# Redesigning a minibinder for eIF3 subunit K

Our target was eukaryotic translation initiation factor 3 subunit K from Culex quinquefasciatus.

Target sequence: MDHYVKMEDGKVMPIQEMLKSIERYNPEHLKVIEAYVEDQAKDNKYDLEANLACLKLYQFNPQMMNLDVTYTILLKSLTNFPHTDFVLCKCLLLPAQMNDDSVKEIVYLADILEKCDFTLFWSRVQKNPQFFKKITGFSESIRKFVCHVVGITFQSIEKQYLVRLLGDVDDKVLNAWVKKNGWKEEGEYILVAQQEGNIKTKHITEKIDFENLGPLMANCL

Starting minibinder: GPSVDSPDSERLLRLLRDALHRKSFKMLSRAVDEIERAGAISVVRFFLRRLEASGLIETNHFARLVAAVLRDVLERDEARQ

Computed backbone of the complex, before any changes:
């Protein structure tokens, strides 16, 4: 769905053109930008520049701040890890937004993702699953990041451990991710090797227990 | 720096000041359009320096918006070189 703003002279401007001009600072466009933000969540699309423009308009017009849109923007930024989009969004938040309990939870979730503590991430998400339902493909996007980190960290990974890192997925979902990444199942293990330029980590998997994995994987990013 | 005492520069500065006073994005946008057409980038630089020194940015959200817009205008002008 295309989004347009109406100019003072009655002319219509596509939102992409508006975002490249000083019109992005025009508070009269805020409702259109907010609708575009929510459509990103529904359609599993992502436009960081539009989302930052929305947060900047809240900064300049605090009376117009919308917490539900703020949640959408922050949650969508989590779906683009390992990129630092969340940090950019957080830097634009008003004190009232930073004090909000739901925003604090999202900030904590971002910290967990940066540390690659995926088991803790899923446990926190499962405490309030309704909060994340408005973000189409949220879990899938996080699993894509999990597989990226696994791919650069391991030569082989125990199958049951990979299941936990993916959020306790069933065999059908596990096999889909293994196939998607070109990995091979060998008994109780998944063979992950064949990433170009990777540091060889075969001996790491023999010496790492589950509690130490997060810090090691964070160092690989 | 460049003279901002010319009759046209004084008019452009008044347009920016009036936009700030009335807290009108419409007036700000029109002032910027006129400044860019006139190639009067020194007006933007001069006004921004005064705005930053005034303390208004600390307490006035619209002043922050004006500063952000004018910084964007300066960045675009520099990139054009």

Every structure and outcome that follows came from computation, and none was measured.

## Step 1: H61P/L65M/R76A

We began with H61P/L65M/R76A, all in the binder's fourth helix, and the result was a large predicted gain. Take position 65 first. Leucine had rested against target F60 alone, whereas methionine, longer and more flexible, also reached target Y25.

Proline at 61 gave up histidine's hydrogen bond to the backbone of target Q59 but stayed against target F60 and P62. Alanine at 76 dropped a glancing contact with target I22, and binder D72 gained a hydrogen bond to target Y25. Better packing around the target's aromatic rings was a plausible explanation, though no single substitution could take the credit. All three were carried forward.

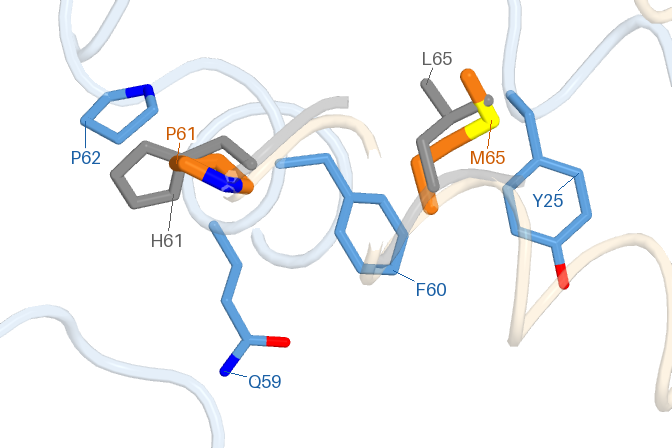
H61P and L65M beside target Y25, Q59, F60 and P62, with old side chains in gray, new ones in orange and target residues in blue. Dashes in these pictures mark polar contacts in a single prediction; the discussion ignores those that don't recur across predictions.

## Step 2: V32I/R64A

Next came V32I/R64A, which the calculation slightly favored. In the binder's second helix, valine had packed against target I22, while isoleucine only grazed it. In the fourth helix, alanine at 64 still met target F60, so that contact did not need a long, charged side chain. Neither observation really explained the gain, but this became the best design so far.

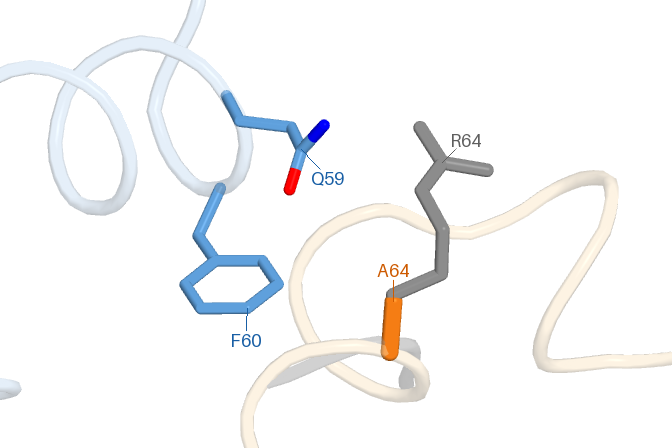
R64A near target Q59 and F60.

## Step 3: L12Y/A64R

For L12Y/A64R, the predicted effect was slightly negative. Position 12, in the binder's first helix, had no lasting contact with the target as either residue. The restored arginine at 64 lay against target F60, just as alanine had. Together with the previous step, this hinted at a mild preference for alanine, although each comparison included another substitution. The pair was dropped.

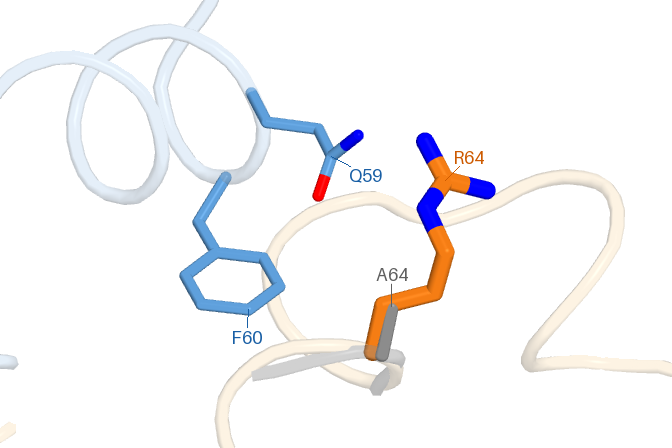
A64R alongside target Q59 and F60.

## Step 4: F25M/R30H/M65W

With F25M/R30H/M65W, the design was far less likely to bind, by the model. Consider what those residues had been doing. In the binder's second helix, F25 had nestled against target I22, E23, Y25, N26 and P27, and R30 had formed a salt bridge with target E8. Binder M65 had spanned target Y25 and F60.

The variant thus removed a ring, gave up a dependable positive charge and added bulk at 65. Any of these could have mattered, and the model no longer placed the binder reliably enough to describe new contacts. None was kept.

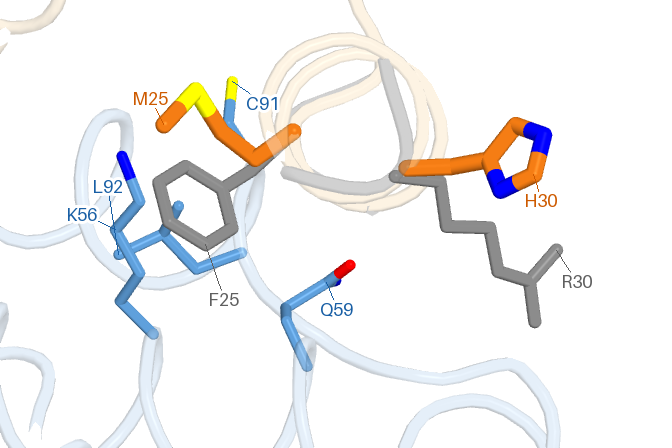
F25M and R30H, with the previous binder overlaid on the new pose and target K56, Q59, C91 and L92 drawn.

## Step 5: F62W/M65Y

F62W/M65Y, both in the fourth helix, was strongly disfavored by the calculation and set aside. Binder F62 had only brushed target F60, while binder M65 had fitted against target Y25 and F60. Afterward, the binder's placement was uncertain. Two variants with an aromatic ring at 65 had now fared poorly, suggesting that rigid bulk did not suit that spot, though neither tested it alone.

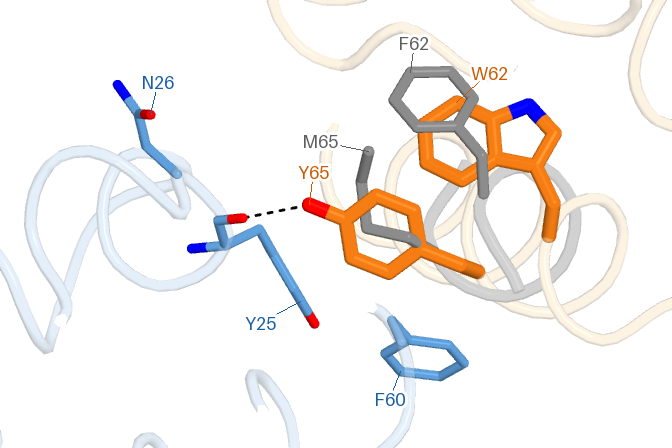
M65Y and F62W with target Y25, N26 and F60.

## Step 6: F25T/F62V

A large predicted loss followed from F25T/F62V. Both binder phenylalanines became short, branched residues, and no trustworthy arrangement of the complex emerged. Threonine probably could not cover the stretch from target I22 to P27 as the ring had. Valine at 62 might also have disturbed the binder's own packing. The best design so far remained that of step 2.

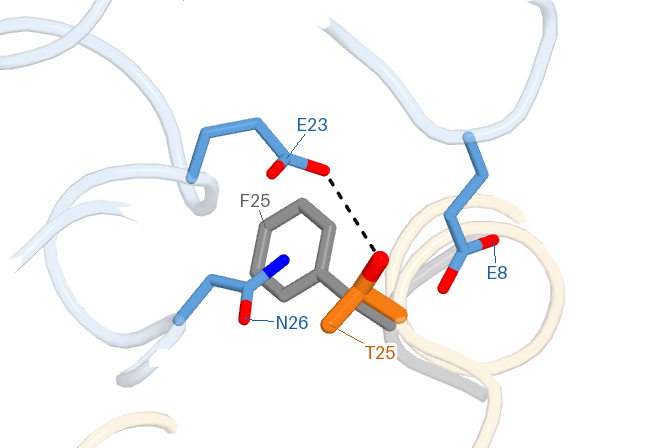
F25T, with the previous binder superimposed on the new pose and target E8, E23 and N26 shown.

## Step 7: F25Y/M65R

F25Y/M65R was expected to hurt a great deal, and it was not retained. Tyrosine added a hydroxyl to the binder ring that had lain along target I22 to P27. Arginine put a charge where methionine had met target Y25 and F60. Burying polar groups without partners is costly, which offered one explanation, but the model found no convincing pose against which to check it.

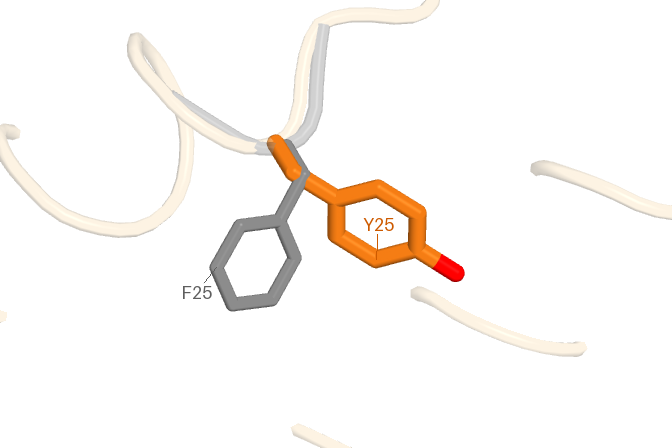
F25Y, with the previous binder laid onto the new pose and no target residue near enough to draw.

## Step 8: A64R/M65L

A64R/M65L restored two starting residues, and the predicted effect was strongly negative. Arginine kept the contact with target F60. Leucine also touched target F60 but no longer reached target Y25, and elsewhere binder F25 lost its contact with target I22. Recall that the earlier variant containing A64R had suffered only slightly. That made the loss of methionine the likelier main cause. Both reversions were discarded.

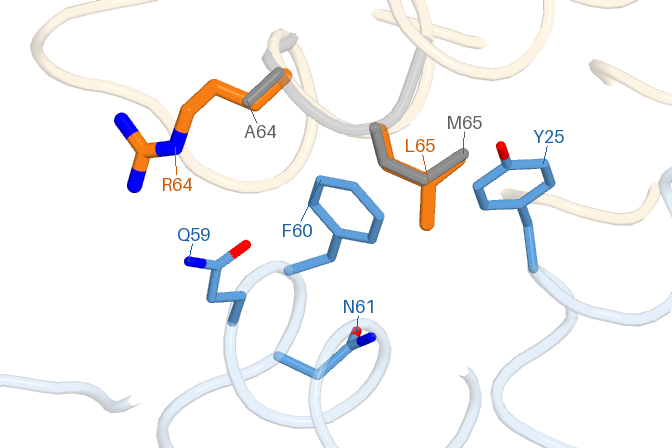
M65L and A64R near target Y25, Q59, F60 and N61.

## Step 9: I57P/N60D

I57P/N60D, at loop positions of the binder, brought a slight predicted gain. Neither position held a steady contact with the target before or after, so the contacts offered no explanation. Proline can stiffen a loop and aspartate can stabilize the start of a helix, but here those were only possibilities. Both substitutions joined the best design so far.

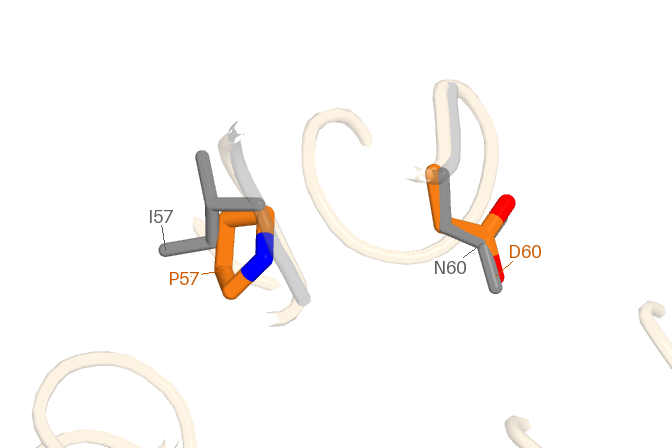
I57P and N60D, with no target residue close enough to appear.

## Step 10: M65L/A76R

The calculation disfavored M65L/A76R. Once again, leucine kept target F60 and lost target Y25, while the restored arginine merely skimmed target I22. Binder D72 lost both its hydrogen bond and its packing with target Y25 and picked up target I22. Binder F25 exchanged target I22 for P27.

Notice the common thread with step 8: both leucine variants engaged target Y25 less fully. This strengthened the case for methionine, and the step 9 design stayed in place.

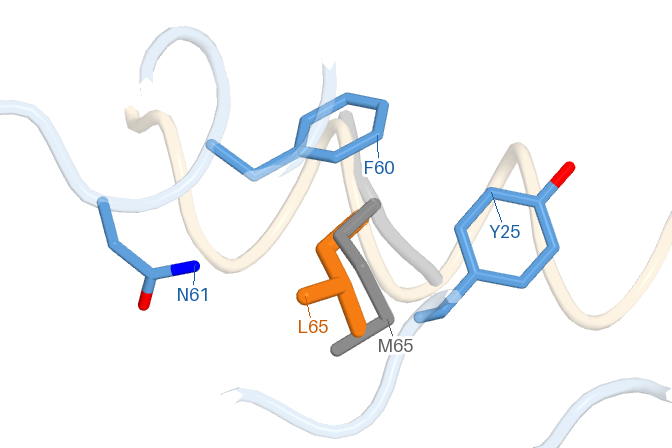
M65L beside target Y25, F60 and N61.

## Step 11: E10G/P61N

E10G/P61N left the prediction essentially unchanged. Position 10, in the binder's first helix, had no stable target contact either way. Asparagine at 61 sat against target F60 and P62 as proline had, suggesting that proline's ring was not essential there. Binder F25 also gained a contact with target P27, without evident benefit. The pair was not adopted.

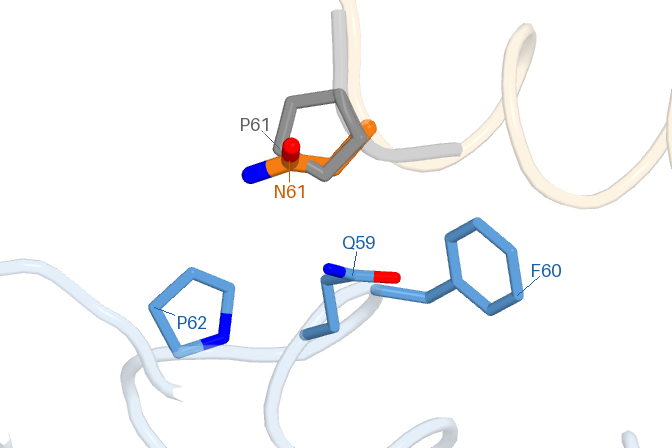
P61N with target Q59, F60 and P62.

## Step 12: A68S/L74I

The predicted effect of A68S/L74I, both in the fourth helix, was neutral. Serine, only a little larger than alanine, preserved the packing against target Y25 and F60. Binder position 74 did not consistently touch the target as either residue, and binder F25 again picked up target P27. The best design so far stood.

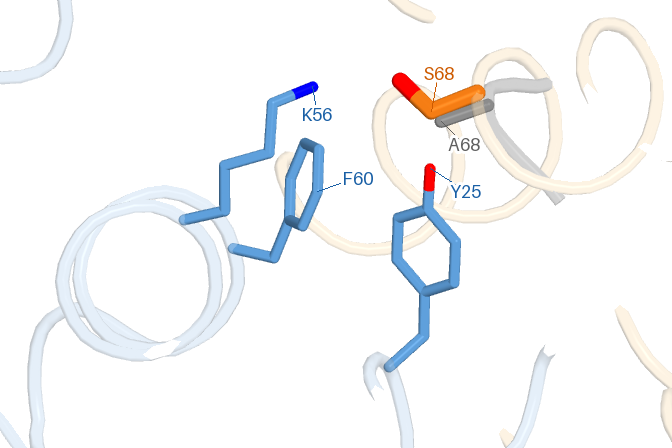
A68S near target Y25, K56 and F60.

## Step 13: S9A/A68S

With S9A/A68S, the design was about as likely to bind as before, by the model. Position 9, in the binder's first helix, made no persistent target contact before or after, and serine at 68 again matched alanine's contacts with target Y25 and F60. Seeing this with two different companions suggested that either small residue would serve at 68. Neither substitution went forward.

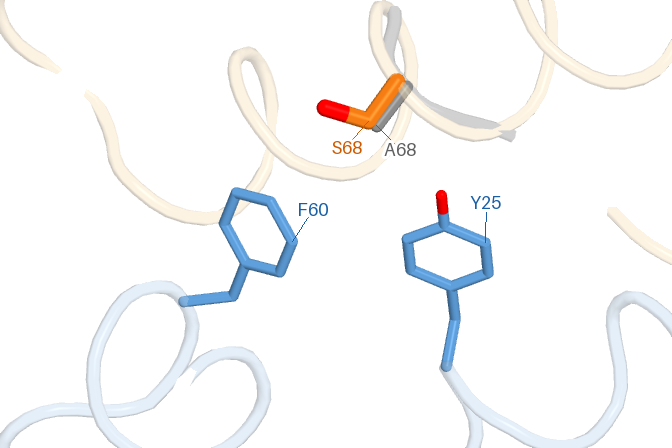
A68S alongside target Y25 and F60.

## Step 14: K26Y/P61Y

K26Y/P61Y was neither favored nor disfavored by the calculation. In the binder's second helix, tyrosine at 26 leaned on target E8 as lysine had, while tyrosine at 61 retained target F60 and P62. Binder R30 lost its salt bridge to target E8, so that bridge was either dispensable or compensated for. We stayed with the step 9 design.

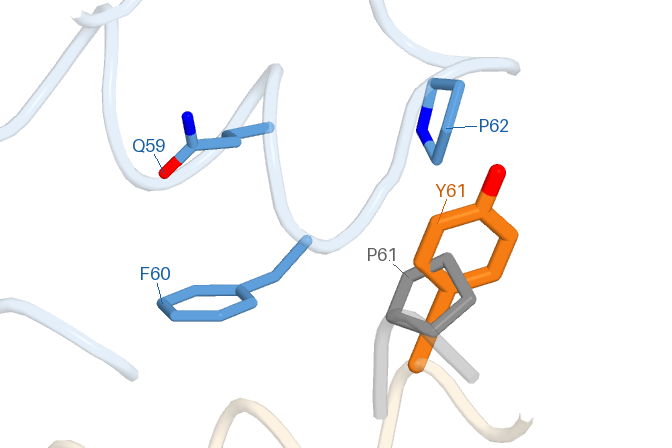
P61Y beside target Q59, F60 and P62.

## Step 15: K26R/R30K/P61M

K26R/R30K/P61M produced a predicted loss and was rejected. Arginine at 26 kept its packing against target E8 and added a salt bridge to it, while lysine at 30 lost the old bridge and had no steady partner. Methionine at 61 held target F60 but let go of target P62. Proline, asparagine and tyrosine had all reached P62, so its loss was a reasonable suspect, although the rearranged charges could also have contributed.

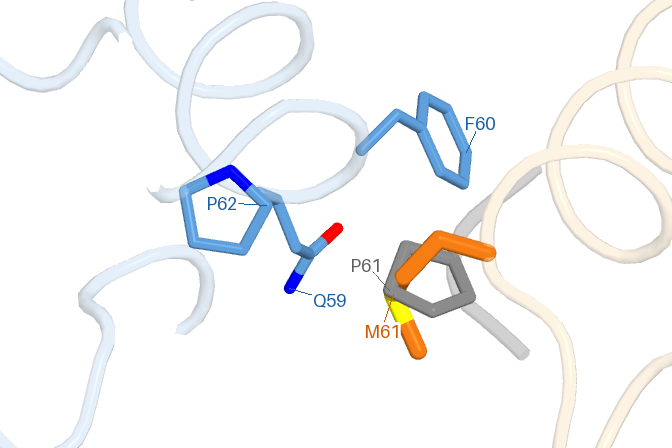
P61M near target Q59, F60 and P62.

## The resulting design

The overall best was the step 9 design, carrying V32I/I57P/N60D/H61P/R64A/L65M/R76A. The calculation strongly favored it over the start, and its interface was predicted with moderate confidence.

Final sequence: GPSVDSPDSERLLRLLRDALHRKSFKMLSRAIDEIERAGAISVVRFFLRRLEASGLPETDPFAAMVAAVLRDVLEADEARQ

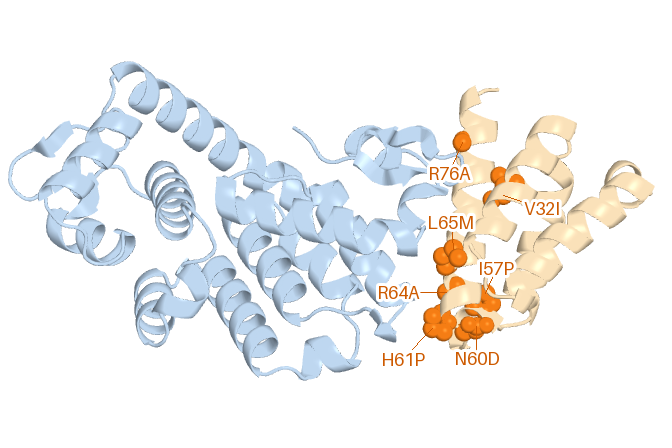
The whole final complex, with the target in pale blue, the binder in pale orange and side chains that differ from the start as orange spheres.

## What this target wanted from a binder

So what should you take away? The predictions favored close packing around target Y25 and F60, supplied largely by the binder's fourth helix. Flexible, nonpolar methionine at 65 reached both rings, as did a small alanine or serine at 68. Binder V69 covered target I22 and Y25, and binder D72 formed a salt bridge with target R24 and a hydrogen bond with target Y25, though neither position was varied. From the second helix, the favored designs laid phenylalanine at 25 against target I22, E23, Y25 and N26.

The predictions were more forgiving elsewhere. Binder position 61 accepted proline, asparagine or tyrosine, each touching target F60 and P62. Alanine sufficed at 64, and a salt bridge to target E8 appeared optional.

The calculation disfavored designs with leucine, arginine, tyrosine or tryptophan at binder position 65, with methionine, threonine or tyrosine at 25, or with methionine at 61. Each arrived alongside other substitutions, so individual blame remained an inference. The best-supported choice for predicted binding was to keep binder F25 and M65 together and preserve the contacts with target Y25.